# Editing a nanobody against a phage tail lysozyme domain-containing protein

The target was an animal (eumetazoan) phage tail lysozyme domain-containing protein, or possibly one domain of it: MLLTIIVFGLVAQHFLGCDADSPYTPKGKGGDVVADVVEMINSLGIFPNDHKFLCRVAWVESKYGVAPGTYRPSYYGGIWQVDAIGYRETVIQQGLRKYWDRIKERLHIDWEKTSWSDLEKPLYSGLAARLFLARIPAPIPADLTAQAQYWKKYYNTSAGKGTVQKFINDVKQATGCAA

The starting binder was a nanobody (VHH) of 126 residues: EVQLLESGGGLVQAGDSLRLSCAASGRTSSILSMGWFRQAPGKEREFVAAISWSGGSTYYADSVKGRFTISRDNAKNTVYLQMNSLKPEDTAIYYCAAALYELRRSARRTWAYPYWGQGTQVTVSS

This is the structural model for those sequences.
């Protein structure tokens, strides 16, 4: 029992503890890495309070990256499922320059030189999602139902298969930072 | 940019105390969090202690709580690690790290810190 616990503890720590996914780990997943990403983004001090919306989107879009198909061939949207078109908007919209500058200053990421495939790293997927949202003139609402409408209108859009009710139901089942 | 310089390492006996210093230079007004990490031979770099600038919040690894104290000099961009009751297992290279944003849950994570010193050796003999 002691030898088994030590071996299992070391293996578990190697796979789960010491090697636990960071915001920079490609194909990283789980509620802890999402919470770390959201904290890093909020700590930039340049994005308005989003009332947990970035967390909630990560949950609704991919269950914090654990949903089957989050990471799939030729798709690099990552935990926040930012498609190629959405990602491209974040690198070409010059109104985002103040955010690119802050990201470069504080996180040492030159956003304009990234690629869509970088979004397999949780931090980059979260940054892409937050930059995408920053283009939208309407502020992110605090109320859950309003957030679901905001998500459907601006993030999931007409091409997406999600519904306002799905967003609400998913968030009501959420754990971690989306709750 | 930010440069960090550790000092105060050395060879001591178990039970002794050491005080490490980390002096920051360059864009020091932008520093909002600093921490200490250590790396023993054959092991990964591990968290020791961190301090945030605005709230004065401190964070400690369980293995050092009650023995180590992180502090800062308000007049200088310098943090200190007071290490009391040193044990042979505290032997490591001690690294100072800094971030340009306030860290809370990520204060314990190496990936959260963009700036690192070159380290100072602490050796604790039995």
């Amino acid at each position: 029992m002691l030898l088994t616990i030590i071996v299992f503890g070391l293996v578990a720590q190697h796979f789960l503890g010491c090697d636990a996914d960071s915001p920079y780990t490609p194909k990283g997943k789980g509620g802890d890495v999402v919470a770390d990403v959201v904290e890093m983004i909020n700590s930039l001090g340049i994005f308005p309070n989003d009332h947990k919306f970035l967390c909630r989107v990560a949950w609704v879009e991919s269950k914090y990256g654990v949903a089957p198909g989050t990471y799939r061939p030729s798709y690099y949207g990552g935990i926040w499922q930012v498609d190629a078109i959405g990602y491209r908007e974040t690198v070409i919209q010059q109104g985002l320059r103040k955010y690119w500058d802050r990201i470069k200053e504080r996180l040492h990421i030159d956003w304009e030189k990234t690629s869509w495939s970088d979004l397999e790293k949780p931090l980059y997927s979260g940054l892409a999602a937050r930059l995408f949202l920053a283009r939208i003139p309407a502020p992110i609402p605090a109320d859950l139902t309003a957030q679901a409408q905001y998500w459907k209108k601006y993030y999931n859009t007409s091409a997406g298969k999600g519904t306002v009710q799905k967003f609400i139901n998913d968030v009501k089942q959420a754990t971690g930072c989306a709750a | 940019e930010v440069q960090l310089l550790e000092s105060g390492g050395g060879l001591v006996q178990a039970g002794d105390s050491l005080r490490l210093s980390c002096a920051a230079s360059g864009r020091t007004s932008s520093i909002l969090s600093m921490g200490w990490f250590r790396q023993a031979p054959g092991k990964e770099r591990e968290f020791v202690a961190a301090i945030s600038w605005s709230g004065g919040s401190t964070y400690y690894a369980d293995s050092v709580k009650g023995r180590f104290t992180i502090s800062r000099d308000n007049a200088k961009n310098t943090v200190y690690l007071q290490m009391n009751s040193l044990k042979p297992e505290d032997t490591a290279i001690y690294y100072c790290a800094a971030a340009l944003y306030e860290l809370r849950r990520s204060a314990r994570r190496t990936w959260a810190y963009p700036y690192w010193g070159q380290g100072t050796q602490v050796t604790v003999s039995s």

The target site included a helical stretch carrying acidic D32, D36 and E39 alongside A35, M40 and S43. It also took in helical E105, R106 and L107, and loop residues G17, A20, S22, P23, Y24 and H108.

Nothing here was measured: the structures and outcomes were all computed. Numbering runs sequentially along each chain, without an antibody scheme. Each mutant was compared with the best binder so far, called the working design, and every edit fell in CDR3, the nanobody's third binding loop.

## 1. Y to W at position 101

The first mutant enlarged the binder's Y101 to tryptophan. The starting design had no reliable placement on the target, so the tyrosine had no contacts to report. What happened to predicted binding with this edit was that it went down.

The mutant could not be placed reliably either, leaving no contacts to explain the result. The starting sequence remained the working design.

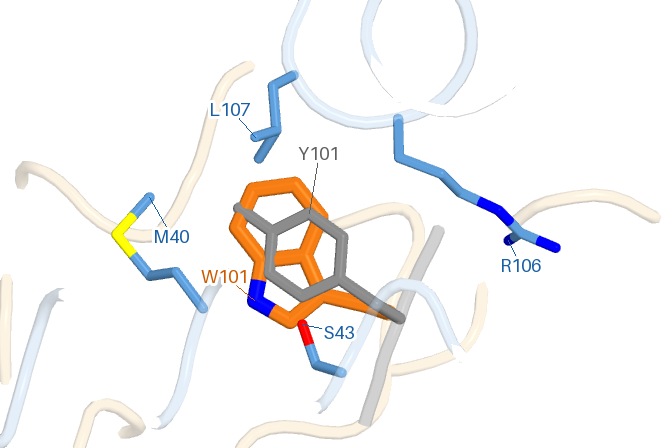
Y to W at binder position 101, with the old side chain in gray, the new one in orange, and target residues M40, S43, R106 and L107 in blue. These views use one predicted model apiece and draw its polar contacts as dashes; the text follows the consensus of the predictions, so the two can differ.

## 2. R to D at position 105

The binder's R105, also without established partners, became aspartate, reversing its charge. Against the target, the aspartate form was predicted to perform worse than the working design.

Its placement remained uncertain. Negative charge may suit an acidic site poorly, though no contacts backed that guess. The edit was dropped.

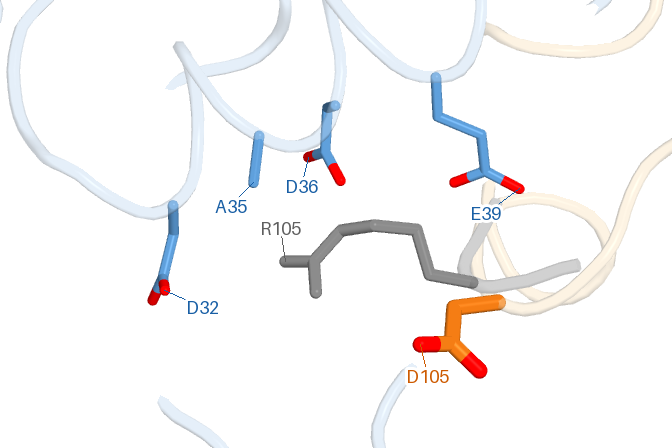
R to D at binder position 105, with target residues D32, A35, D36 and E39.

## 3. L to P at position 103

Proline replaced the binder's L103, whose contacts were likewise unknown. The way I see it, this edit was a large gain for predicted binding.

The nanobody now settled into a well-defined position, yet P103 only grazed the target's E39. Because proline restricts the backbone, it probably helped by favoring a loop shape that presented its neighbors to the target. This mutant became the working design.

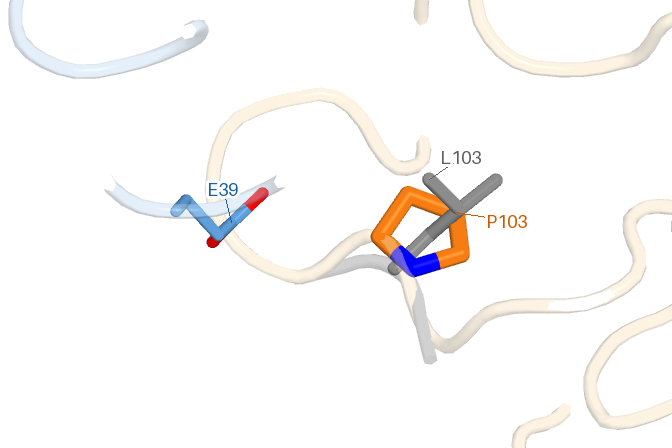
L to P at binder position 103 near target E39, with the old binder overlaid on the new pose.

## 4. W to F at position 111

The binder's W111, which rested against target residues S22, P23, Y24 and D36, became phenylalanine. Here the edit kept modelled binding about steady.

F111 held the same partners and added the target's M40, while binder R27 gained a salt bridge to target E105. A smaller aromatic ring apparently sufficed, but with no clear advantage, the working design kept W111.

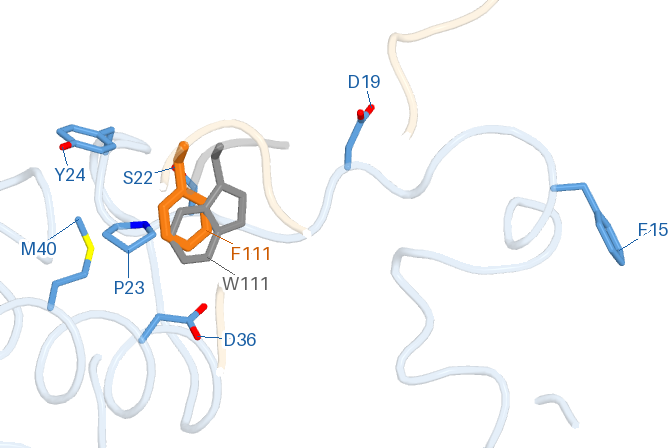
W to F at binder position 111, with target residues including S22, P23, Y24, D36 and M40.

## 5. Y to S at position 101

A change was made to the binder: Y101, which lay against the target's M40, S43 and L107, became serine. The predicted outcome for binding was a steep decline.

The nanobody no longer had a dependable placement. Serine was probably too small and polar to cover the greasy surface of target M40 and L107. The edit was discarded.

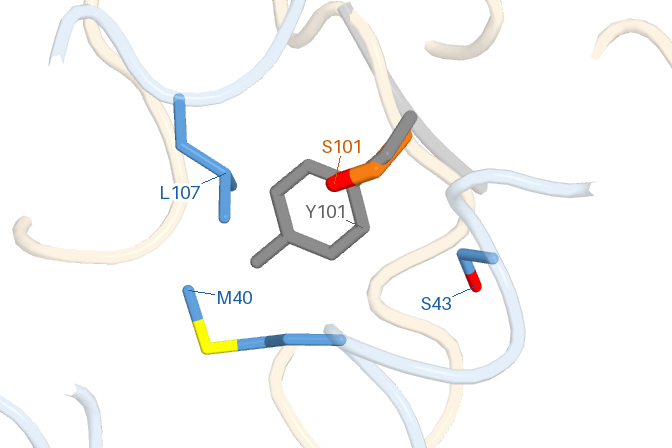
Y to S at binder position 101, with target residues M40, S43 and L107.

## 6. Y to W at position 101, with P103 present

Tryptophan again replaced the binder's Y101, which in the working design touched target M40, S43 and L107. What happened to predicted binding this time was that it went up.

W101 kept those partners and also reached target E39. The binder shifted, gaining hydrogen bonds from its R105 to the backbone of target D32 and from its S106 to target D36. The broader ring plausibly filled the site better, provided P103 had shaped the loop: without that proline, the same edit had been unfavorable. W101 joined the working design.

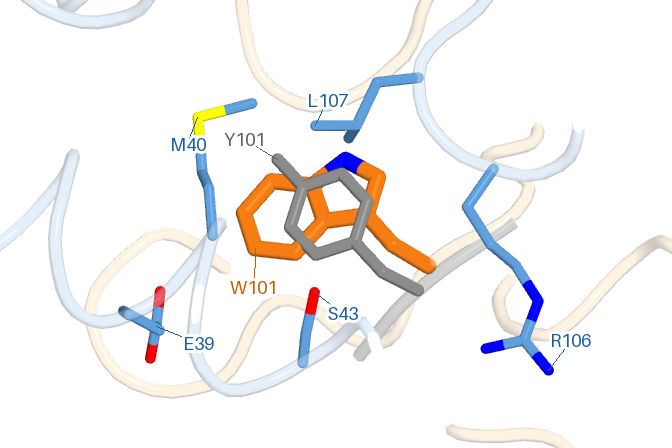
Y to W at binder position 101, with target residues E39, M40, S43, R106 and L107.

## 7. L to V at position 100

The binder's L100, which leaned on target R106 and H108, was shortened to valine. Against the target, the valine form was predicted to perform far worse than the working design.

No trustworthy arrangement of the complex emerged. Valine branches right beside the backbone, so this seemingly mild swap may have distorted the loop next to binder W101. It was not kept.

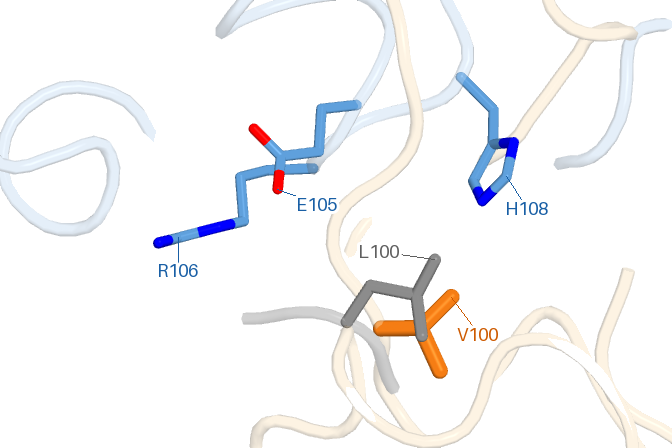
L to V at binder position 100, overlaid on the earlier design's pose, with target residues E105, R106 and H108.

## 8. R to H at position 105

Histidine replaced the binder's R105. The arginine had formed salt bridges with target D32 and D36, lain along A35, D36 and E39, and hydrogen-bonded to the backbone of D32, while its own backbone bonded to E39. As I see it, this edit was a large loss for predicted binding.

H105 made only a hydrogen bond to target D36. The binder shifted, and its L32, W101 and S106 lost contacts with target R106, L107 and E39, respectively. New salt bridges, from binder R27 to target E105 and binder R104 to target E39, did not compensate. This acidic patch likely needed a long, positive side chain, whereas histidine is shorter and mostly neutral. R105 stayed.

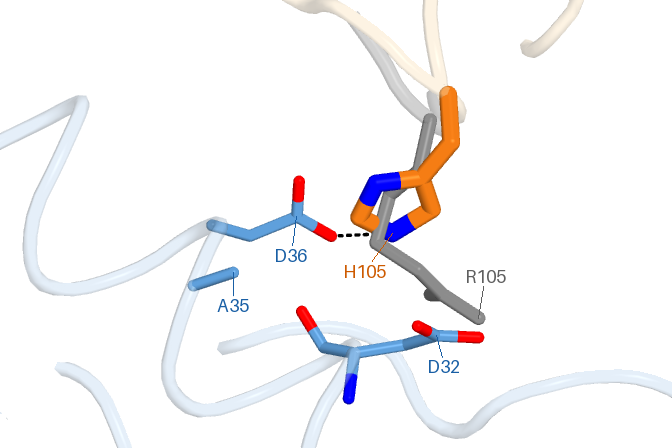
R to H at binder position 105, with the old binder overlaid on the new pose beside target residues D32, A35 and D36.

## 9. R to V at position 109

The binder's R109, which only brushed target A20 and D36, became valine. Here the edit lowered predicted binding.

V109 found no lasting partner, and binder L32 lost its contact with target R106. Such light contacts hardly explain the drop, though arginine may have contributed through longer-range attraction or loop shape. The working design kept R109.

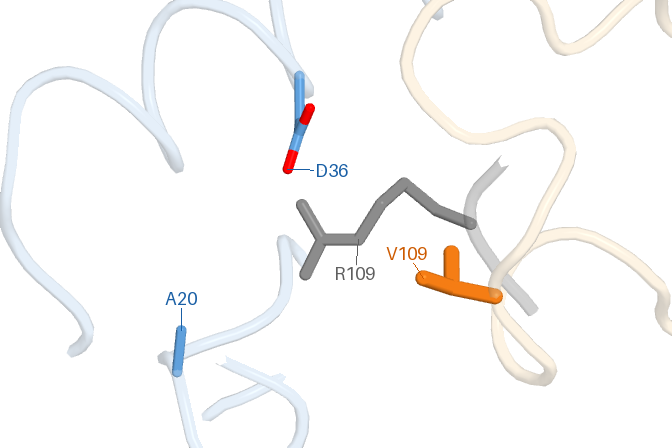
R to V at binder position 109, with target residues A20 and D36.

## 10. S to N at position 106

The binder was changed at S106, where asparagine replaced a serine that hydrogen-bonded to target D36 and E39. The computed outcome for binding was a sharp decline.

The complex lost its well-defined arrangement. Asparagine can also donate hydrogen bonds, so the likely trouble was fitting a larger side chain against those acidic residues. Serine was retained.

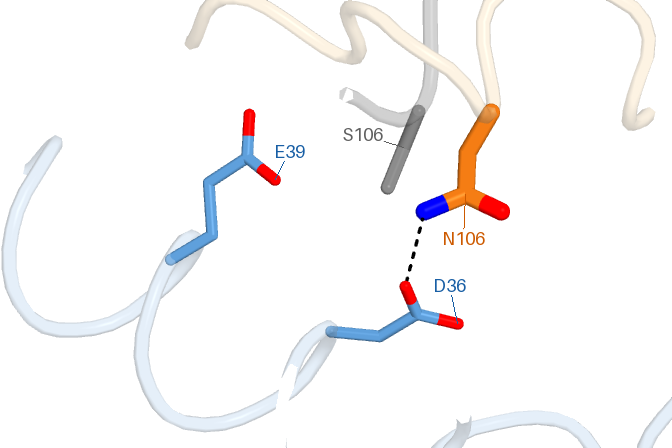
S to N at binder position 106, with target residues D36 and E39.

## 11. L to S at position 100

Serine replaced the binder's L100, the leucine resting on target R106 and H108. What happened to modelled binding with this edit was that it went up.

S100 still touched target R106, and now hydrogen-bonded to its backbone and to target H108. Small, polar and unbranched, serine seemingly used partners that leucine could not, while avoiding valine's crowding near the backbone. S100 was carried forward with W101 and P103.

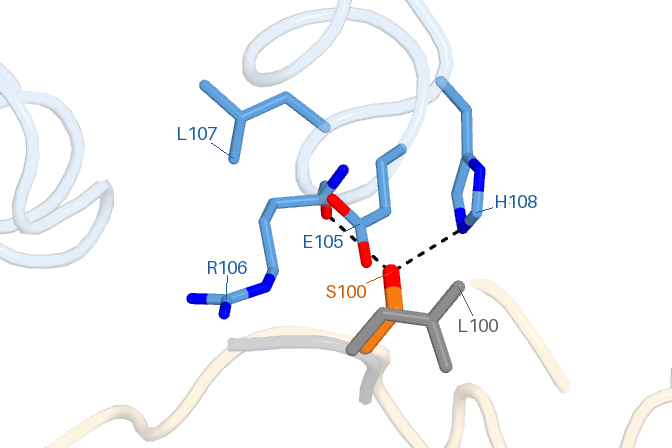
L to S at binder position 100, with target residues E105, R106, L107 and H108.

## 12. Y to I at position 115

The binder's Y115, which hydrogen-bonded to target H108, became isoleucine. Against the target, the isoleucine form was predicted to perform roughly on a par with the working design.

I115 made only glancing contact with that histidine, and binder S100 lost its bond to the backbone of target R106. Neither lost bond appeared essential, which cautions against crediting serine's earlier gain to the backbone bond alone. Y115 stayed.

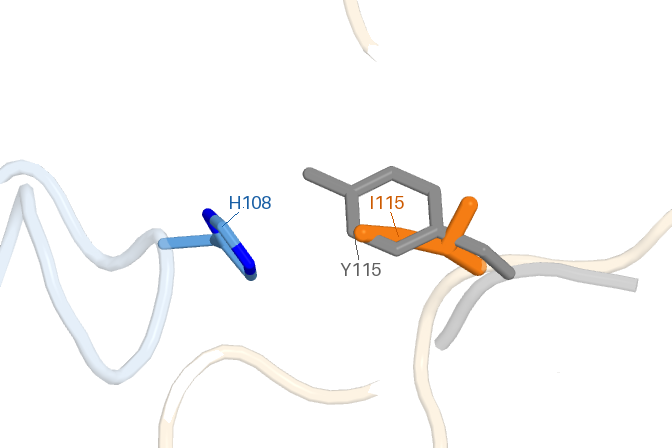
Y to I at binder position 115, with target residue H108.

## 13. W to D at position 101

Aspartate replaced the binder's W101, which covered target E39, M40, S43 and L107. To my eye, this edit was a heavy loss for predicted binding.

The nanobody could no longer be placed with confidence. Like serine at this position, aspartate probably left the hydrophobic patch uncovered, and its charge may also have repelled target E39. The edit was rejected.

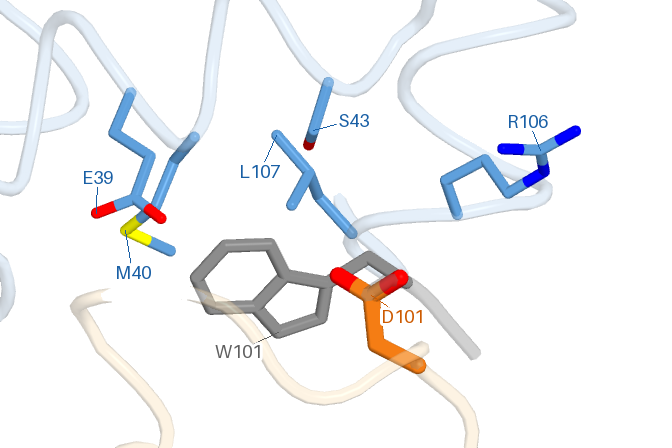
W to D at binder position 101, with target residues E39, M40, S43, R106 and L107.

## 14. Y to H at position 115

The binder's Y115, a hydrogen-bond partner of target H108, was swapped for histidine. Here the edit kept predicted binding essentially steady.

H115 preserved that bond, although binder S100 again lost its link to the backbone of target R106. With tyrosine, isoleucine and histidine faring alike, the position looked tolerant. The working design was unchanged.

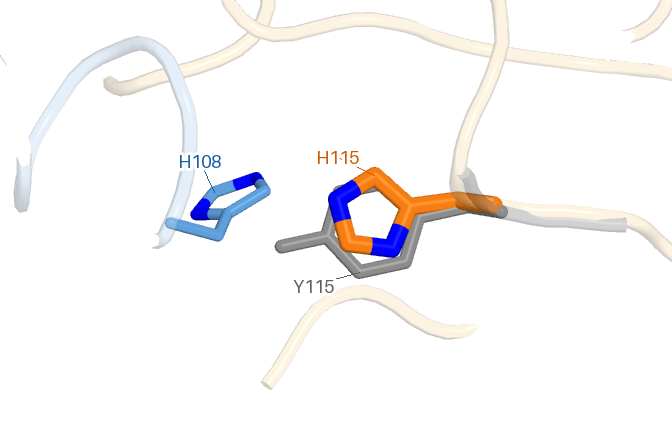
Y to H at binder position 115, with target residue H108.

## 15. W to L at position 111

A change was made to the binder: W111, then nestled against target S22, P23, Y24, D36 and M40, became leucine. The expected outcome for binding was a large decline.

No reliable placement remained. Since phenylalanine had been tolerated in an earlier working design, this surface probably called for a flat aromatic ring, and hydrophobicity alone was not enough. Such rings often stack well against proline and tyrosine. W111 was kept.

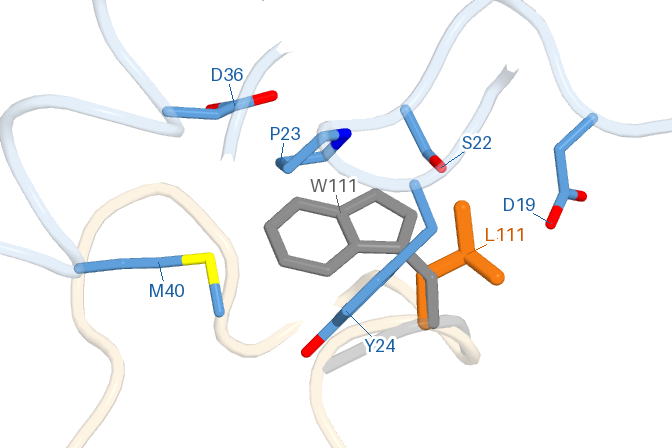
W to L at binder position 111, overlaid on the earlier design's pose, with target residues including S22, P23, Y24, D36 and M40.

## 16. T to N at position 110

The binder's T110, which had no consistent contact with the target, became asparagine. The way I see it, this edit was a non-event for predicted binding.

N110 found no regular partner either, so there was presumably little to gain or lose. Threonine stayed.

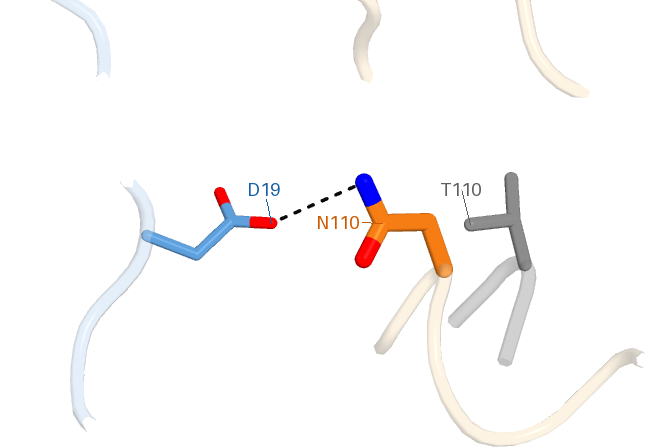
T to N at binder position 110, with target residue D19.

## 17. S to L at position 106

Leucine replaced the binder's S106, which hydrogen-bonded to target D36 and E39 through its hydroxyl and to E39 through its backbone. Here the edit greatly lowered predicted binding.

The binder's position became uncertain. Leucine's side chain offers no hydrogen bonds and, like asparagine's, was probably too bulky for this spot. The edit was dropped.

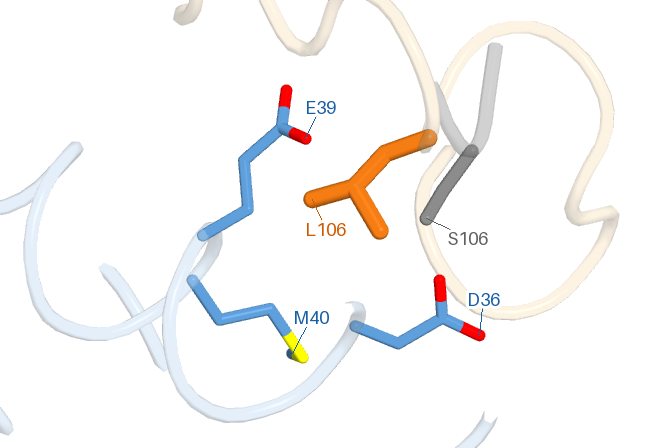
S to L at binder position 106, with target residues D36, E39 and M40.

## The resulting design

The best design overall combined L to S at position 100, Y to W at position 101 and L to P at position 103. It had a confidently modelled interface and was predicted to bind far better than the start.

Its sequence was: EVQLLESGGGLVQAGDSLRLSCAASGRTSSILSMGWFRQAPGKEREFVAAISWSGGSTYYADSVKGRFTISRDNAKNTVYLQMNSLKPEDTAIYYCAAASWEPRRSARRTWAYPYWGQGTQVTVSS

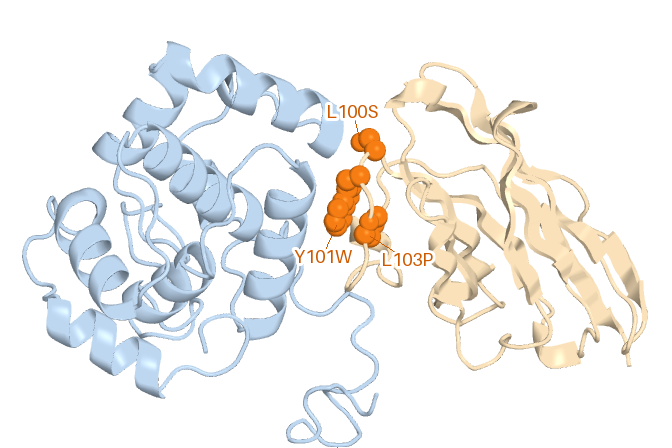
The whole final complex, with the target in pale blue, the binder in pale orange and the side chains that differ from the start as orange spheres.

## What this target wants from a binder

The predictions favored a CDR3 with aromatic anchors. At binder position 101, tryptophan covered target E39, M40, S43 and L107, but it beat tyrosine only with proline at 103, which probably set the loop's shape. At position 111, either tryptophan or phenylalanine suited the surface around target P23 and Y24.

Along the acidic helix, the predictions favored arginine at binder position 105 to pair with target D32 and D36, and a small hydrogen-bond donor, serine, at 106 to meet D36 and E39. Serine was also preferred at binder position 100, beside target R106 and H108, and arginine did better than valine at 109. Binder positions 110 and 115 accepted the substitutions tried.

The edits to avoid, by these predictions, were those that removed the binder's ring at 101 or 111, gave up positive charge at 105 or 109, enlarged the serine at 106, or put valine at 100.